# Designing a minibinder for a Truepera DUF2383 domain-containing protein

Our target: MADNSEVIKALNYLIGTCIDGENGYREAADEATSQELKTRLLHLGQQRATFRGELEQEVLRLGGDPKERGSAGAALHRAWINVRDAITGKDDEAILAESQRGERAALDNYEDVLKRDLPAHLKELVARQHEAIQQSYNELQSRQRAS

Our starting binder: VLTKEEFLEFIFLAFERLWEYNRRADRERFLSGDDDDEEEEEAEEEVEAAIAALMSLFRYVASLD

Predicted structure:
């Protein structure tokens, strides 16, 4: 994959992933009860916003149009929170579990893109974002076990 | 005959399956290279309609006693 259109498609796939993550973490932070968890979730949302911006700059450099909307995932996440609250009330352990599922999905998307033949500087960018997401995933698992 | 709580849990599971379906469809479109903007928009509209239908059912069930 050396031509710009395939690279732009791959970057936009990850932009959509980051938009979904940013929105999902913001909503999860709103629902969390522990101040420590709220702060951690807000930080993760900011991380995704930063990653989105980095990817958008590269799409613009390639002459493409950055994706402006995520998938239906954000609407699903909002609905999920409403239904879960009706069933269980607020539950930080459930929020952590849902956050871990979202991080796993993001890691899989990044791994799919890393299998593509990207220019070296973009592969390095995507790999660095992937590593940061992996660290966040590991930290979320560690907190769930400590509780 | 389901209780209200069992009905709400069924709706929650339906949202979870819809999330998995939407994610899998989005990923398959990327992996296959069939990246038609019109097909992607139509698929997303279908998922959004399913969410709205499930939310309508949820609100109805949640209002029952």
């Amino acid at each position: 994959m050396a031509d710009n259109s395939e690279v732009i498609k791959a970057l936009n796939y990850l932009i959509g992933t980051c938009i979904d993550g940013e929105n999902g973490y913001r909503e999860a932070a709103d629902e969390a009860t522990s101040q420590e968890l709220k702060t951690r979730l807000l930080h993760l949302g900011q991380q995704r916003a930063t990653f989105r911006g980095e990817l958008e700059q590269e799409v613009l450099r390639l002459g493409g149009d950055p994706k402006e909307r995520g998938s239906a995932g954000a609407a699903l996440h909002r609905a999920w929170i409403n239904v879960r609250d009706a069933i269980t009330g607020k539950d930080d352990e459930a929020i952590l579990a849902e956050s871990q599922r979202g991080e796993r999905a993001a890691l899989d998307n990044y791994e799919d893109v890393l299998k593509r033949d990207l220019p070296a500087h973009l592969k390095e960018l995507v790999a660095r974002q992937h590593e940061a997401i992996q660290q966040s995933y590991n930290e979320l698992q560690s907190r769930q076990r400590a509780s | 005959v389901l209780t209200k709580e069992e009905f709400l849990e069924f709706i929650f599971l339906a949202f979870e399956r819809l999330w998995e379906y939407n994610r899998r469809a989005d990923r398959e479109r990327f992996l296959s290279g069939d990246d038609d903007d019109e097909e992607e928009e139509e698929a997303e509209e279908e998922v959004e309609a399913a969410i709205a239908a499930l939310m309508s059912l949820f609100r109805y069930v949640a209002s029952l006693d």

Every structure here was computed, and every change in binding reflects a model's judgment of the interface, not a measurement.

## Around the target's Val83 and Ala105

We began with E9R and F58V. The binder's Glu9 had rested on the target's Ile87, and Phe58 on Val83 and Ala86. The prediction flagged this mutant as probably looser than the start. It could not be placed reliably, so we could only suspect that the shorter valine left a hydrophobic patch uncovered.

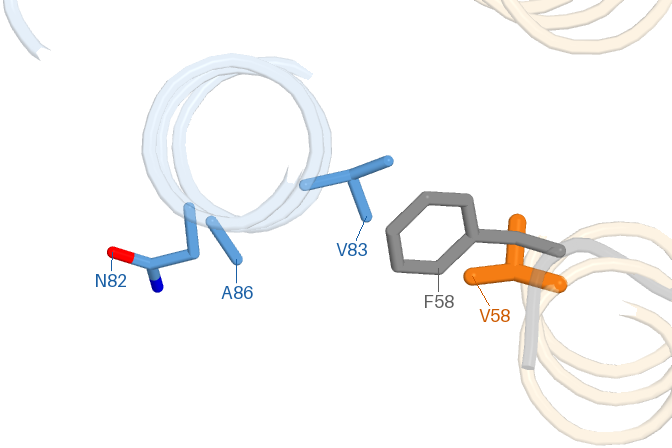
F58V beside the target's Asn82, Val83 and Ala86, with the old side chain gray, the new one orange and target residues blue. Throughout, dashed lines are the polar contacts of just the one model drawn; a bond that most other predictions lack is treated as absent in the text.

Next came R23Q, D26S and E48L. The binder's Arg23 had touched the target's Ala105, hydrogen-bonded to its backbone and to Asn109, and paired with Asp108. Asp26 had grazed Tyr13, and Glu48 had grazed Ala72. Given these replacements, the mutant was expected to roughly equal the start, which we kept. Gln23 retained Ala105 and Asn109, while Leu48 settled against Ala72. Perhaps the salt bridge was dispensable, or the new packing offset its loss.

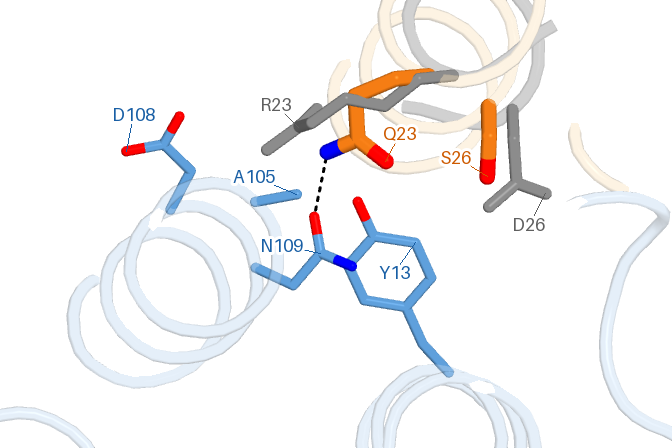
R23Q and D26S with the target's Tyr13, Ala105, Asp108 and Asn109.

Then we had L8V, F15W and W19Y. The binder's Leu8 had met the target's Ile87, Phe15 had covered Ala79 and Val83, and Trp19 had touched Leu76, Arg101 and Ala105. If these were made, the model said, binding would be worse. No dependable arrangement emerged, and resizing three hydrophobic side chains at once may have spoiled the fit.

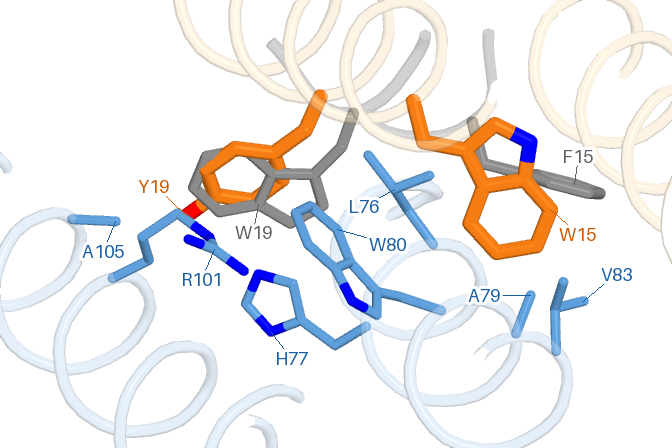
W19Y and F15W near the target's Leu76, Ala79, Trp80 and Val83.

Still from the start, we tried F12Q, W19M and N22R. The binder's Phe12 had lain against the target's Trp80, Val83, Arg84 and Ile87, Trp19 had spanned Leu76 to Ala105, and Asn22 had skimmed Ser71, Ala72, Gly73 and Leu76. Checked computationally, this looked like a downgrade. Met19 found Leu76, His77 and Trp80, and Arg22 found Ala72, but Gln12 lost Val83 and Ile87, and Arg23 lost its polar contacts. A polar amide probably suited that greasy patch poorly.

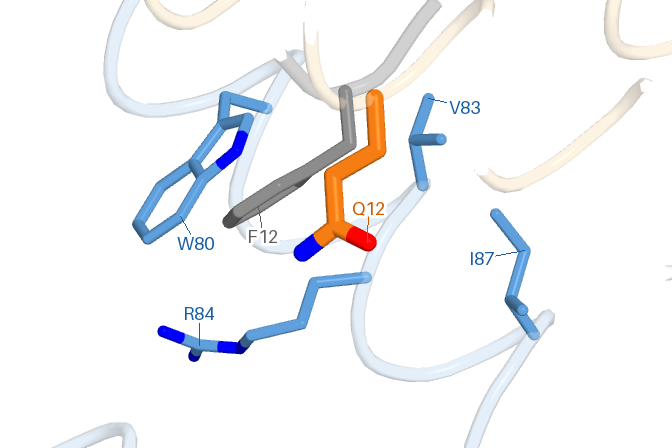
F12Q with the target's Trp80, Val83, Arg84 and Ile87.

We turned to R23H and A62M. The binder's Arg23 had engaged the target's Ala105, Asp108 and Asn109, whereas Ala62 had no lasting contact. Relative to the start, the pair was predicted to favor complex formation, making this the best design so far. His23 kept Ala105 and hydrogen-bonded to Asp108, while Met62 reached Ala86. The longer methionine plausibly extended the hydrophobic interface, though either replacement could have been responsible.

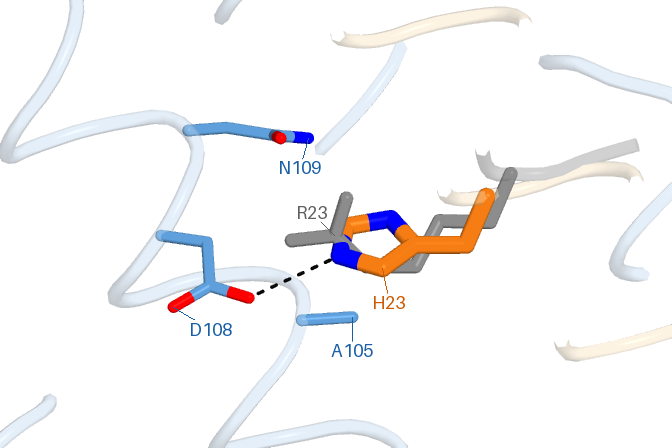
R23H with the target's Ala105, Asp108 and Asn109.

On that background came E9K, F12Y and R27T. The binder's Glu9 and Phe12 had shared the target's Ile87, and Arg27 had formed salt bridges with Asp108 and Asp112. The model flagged this mutant as probably indistinguishable from the best design so far, and we left it behind. Lys9 and Tyr12 still touched Ile87, and Thr27 hydrogen-bonded to Tyr13. That bond, with new packing of Phe15 on Trp80, may have offset the lost salt bridges and His23's lost bond.

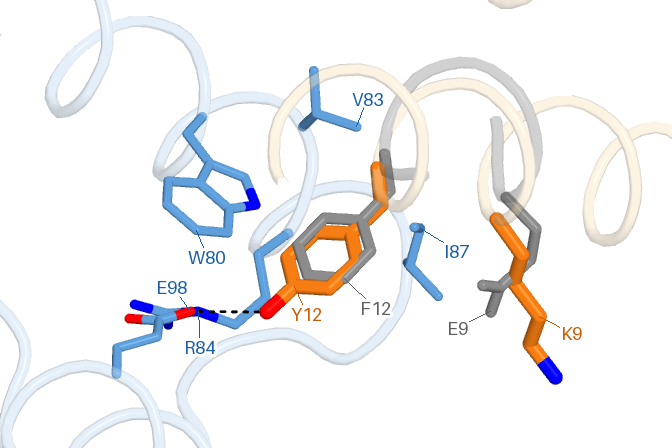
F12Y and E9K near the target's Trp80, Arg84, Ile87 and Glu98.

Next were F12L, E28R and I51T. The binder's Phe12 had covered the target's Trp80, Val83, Arg84 and Ile87, Ile51 had touched Ala75 and Leu76, and Glu28 had no steady partner. Given these replacements, the mutant was expected to surpass the best design so far, and we carried all three forward. Leu12 let go of Trp80, and Thr51 kept only Leu76, while Phe15 gained Trp80 and Met55 gained Val83. Smaller side chains perhaps let their neighbors settle closer.

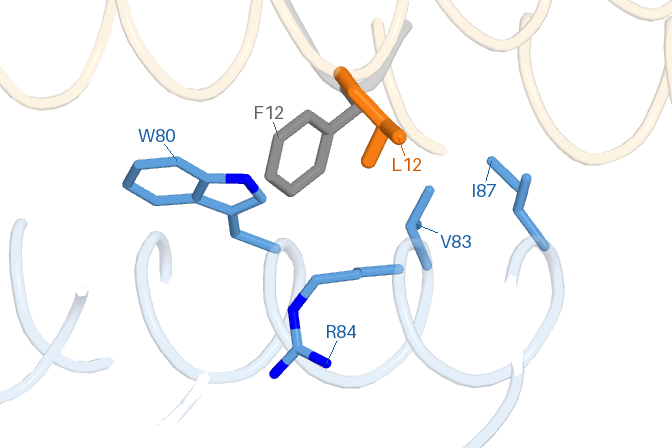
F12L with the target's Trp80, Val83, Arg84 and Ile87.

## From the target's Lys67 to Trp80

We then tried H23Y, E40R and T51S. The binder's His23 had bonded to the target's Asp108, Glu40 had paired with Lys67, and Thr51 had rested on Leu76. If these were made, predicted binding would weaken. Tyr23 kept Ala105 but lost the hydrogen bond, Ser51 scarcely reached Leu76, and Arg40 put a positive charge beside Lys67. Repulsion was a plausible cause, but so was either lost contact.

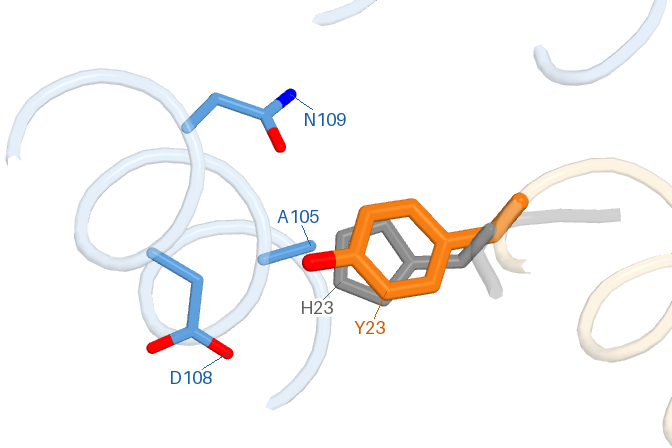
H23Y with the target's Ala105, Asp108 and Asn109.

N22R returned, now with D36S and S63T. The binder's Asn22 had only brushed the target's Ser71 and Gly73, and the other two had no stable contacts. In silico, this looked like an upgrade, and it became the best design so far. Arg22 hydrogen-bonded to Ser71 and lay against Gly73, while Ser36 and Thr63 stayed unengaged. Arginine's reach offered the simplest explanation, although it had not rescued the earlier mutant carrying F12Q.

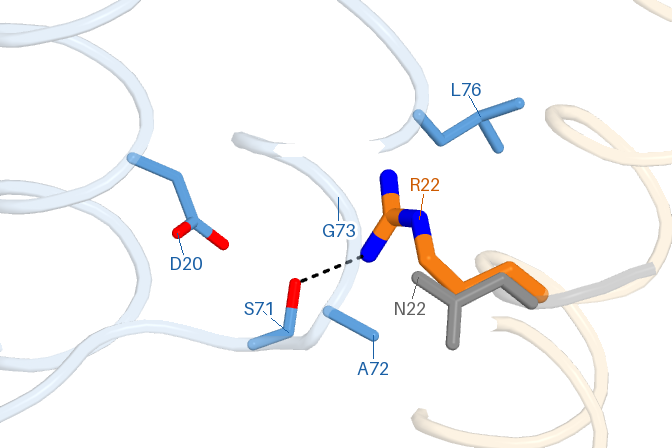
N22R near the target's Asp20, Ser71 and Gly73.

Then came L12I and L18Q. The binder's Leu12 had touched the target's Val83, Arg84 and Ile87, and Leu18 had sat on Leu76. Relative to the best design so far, these seemed to disfavor the modelled complex. Ile12 traded Val83 and Arg84 for Trp80. Gln18 stayed on Leu76, but Trp19 lost Leu76 and Trp80, and Arg22 lost its bond to Ser71. Isoleucine's different branching, or a polar group against leucine, may have unsettled the helix.

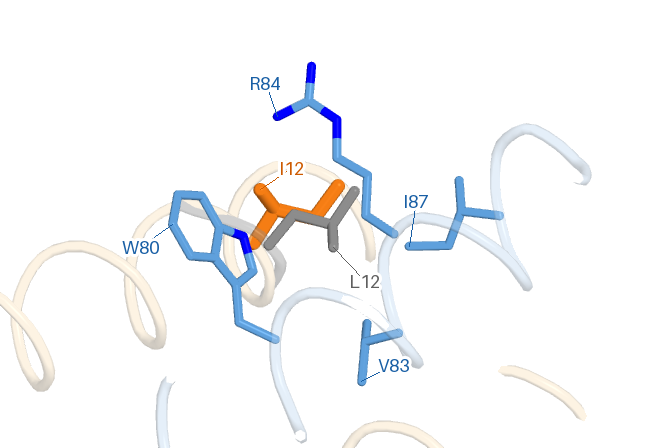
L12I with the target's Trp80, Val83, Arg84 and Ile87.

Our next mutant combined E5R, F15L and W19M. The binder's Glu5 had no steady contact. Phe15 had covered the target's Leu76, Ala79, Trp80 and Val83, and Trp19 had touched Leu76, Trp80, Arg101, Gly102 and Ala105. The prediction flagged it as probably tighter, so it became the best design so far.

Arg5 just grazed Ile87, Leu15 kept all but Trp80, and Met19 nestled against Leu76, His77 and Trp80. Leu12 gained Trp80 too, although Glu16 lost its salt bridge to Arg101. Flexible aliphatic side chains may have fitted around the target's tryptophan better than rings did. W19M had also appeared in a mutant predicted to be weaker, so its surroundings probably mattered.

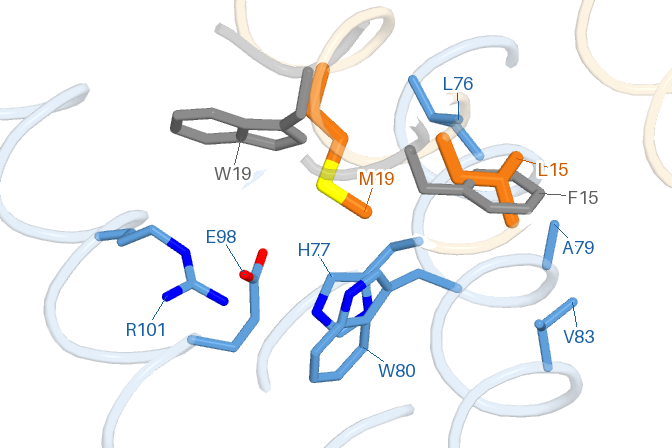
W19M and F15L near the target's Leu76, His77, Trp80 and Val83.

## The binder's helices and connecting loop

We moved to A14D, R29V and D34G, at binder positions with no lasting hold on the target. Given these replacements, the mutant was expected to fall far short of the best design so far. Gly34 merely brushed the target's Lys9, and the contacts changed too little to explain the result. Aspartate and valine are poorer helix formers than the residues they replaced, so the binder's own fold may have suffered.

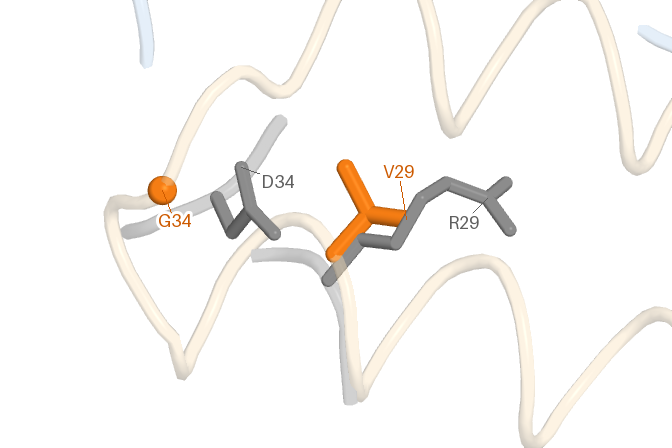
D34G and R29V, with no target residue close enough to draw.

Next came F30I and E44Y. The binder's Phe30 had sat among the target's Ala10, Tyr13, Asp112, Val113 and Arg116, its backbone hydrogen-bonded to Arg116, while Glu44 had touched Ala72. If these were made, the model said, binding would be far worse. Tyr44 spread across Arg69, Gly70, Ser71 and Ala72, but Ile30 kept only Tyr13. Isoleucine probably could not fill the pocket that the ring had occupied.

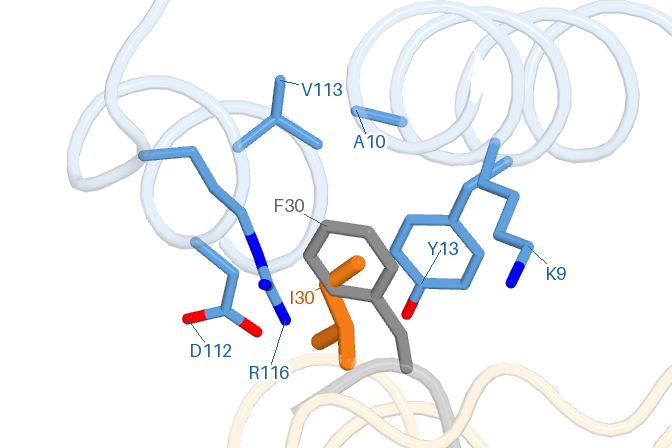
F30I with the target's Ala10, Tyr13, Asp112, Val113 and Arg116.

We then tried D26G and R27T. The binder's Asp26 had skimmed the target's Tyr13, and Arg27 had leaned on Asp108 and paired with Asp112. Checked in the model, this looked like a downgrade. Gly26 still grazed Tyr13, and Thr27 again gave up the aspartates for a bond to that tyrosine. Since R27T had been tolerated in other company, a helix-loosening glycine was a reasonable suspect, perhaps compounding the lost salt bridge.

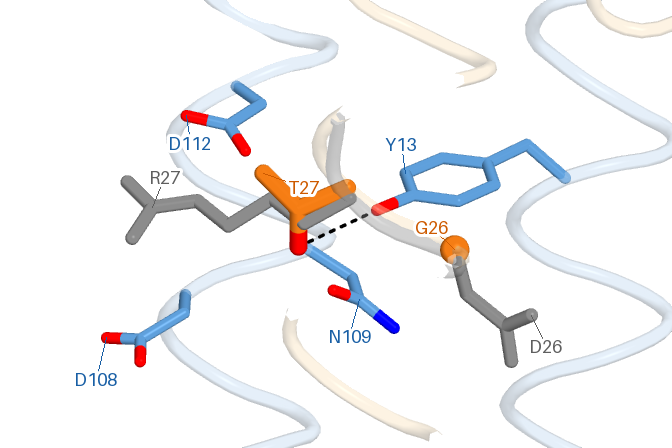
R27T and D26G with the target's Tyr13, Asp108, Asn109 and Asp112.

Then came F30Y, E40Q and E44Q. The binder's Phe30 had filled the pocket by the target's Tyr13, Glu40 had paired with Lys67, and Glu44 had touched Ala72. Relative to the best design so far, this set was predicted to disfavor complex formation. Tyr30 kept the packing but lost the backbone bond to Arg116. Gln40 hardly reached Lys67, and Gln44 touched Ser71 and Ala72 while Val47 lost Ala72. The added hydroxyl or the missing salt bridge could have been responsible.

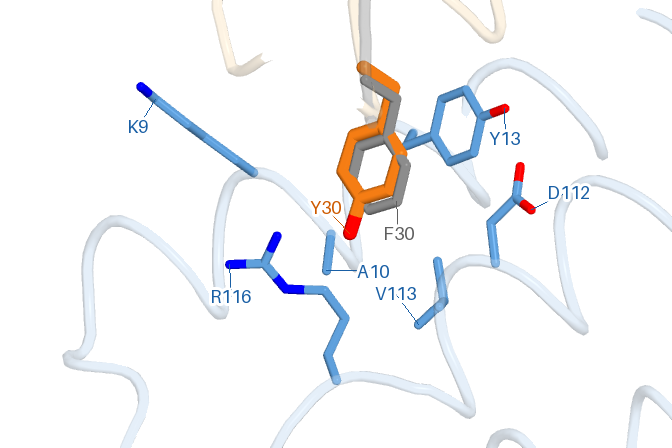
F30Y with the target's Ala10, Tyr13, Asp112, Val113 and Arg116.

We also tried S32N and A49R, where neither binder residue had held a steady contact. The model flagged this mutant as probably indistinguishable from the best design so far, which we kept. Neither new side chain engaged the target, which likely explained the indifference.

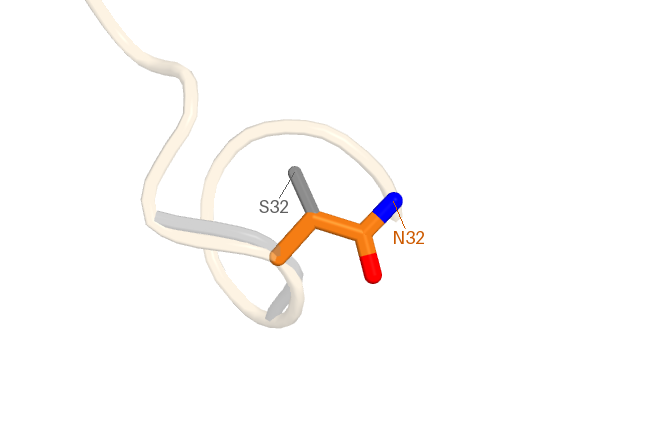
S32N, with no target residue close enough to draw.

## What this target wanted

The best design overall carried E5R, F12L, F15L, W19M, N22R, R23H, E28R, D36S, I51T, A62M and S63T. It was predicted to bind far better than the start, with a confidently modelled interface.

Its sequence was: VLTKREFLEFILLALERLMEYRHRADRRRFLSGDDSDEEEEEAEEEVEAATAALMSLFRYVMTLD

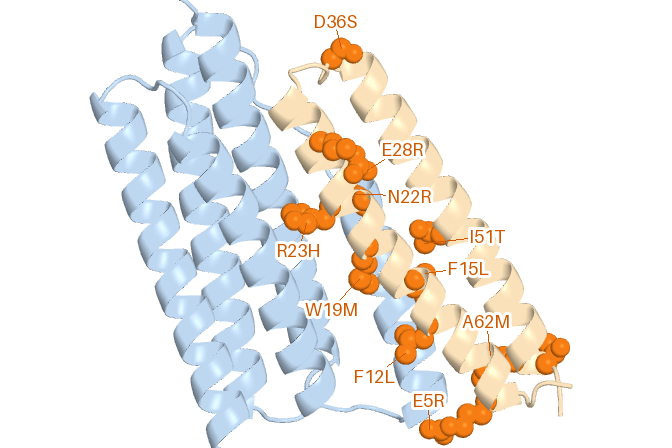
The final complex, with the target pale blue, the binder pale orange and the side chains that differ from the start as orange spheres.

Replacements always came in groups, so the lessons for single positions remained inferences. The predictions favored a hydrophobic face along the target's helix from Leu76 to Ile87. On the binder, that meant leucines at 8, 12, 15 and 18 and methionine at 19, supported by Met55, Phe58 and Met62. They also favored keeping Phe30 in the pocket between the target's Tyr13 and Val113.

Around that packing, they favored complementary polar groups. The binder's Arg22 ended up paired with the target's Asp20, His23 with Asp108, Arg27 with Asp112, Asp35 with Lys9, and Glu40 with Lys67.

The predictions argued against glutamine at binder positions 12 and 18, losing the acid at 40, and replacing Phe30, particularly with isoleucine. They also advised caution with poor helix formers in the binder's helices, even where the side chain made no steady contact with the target.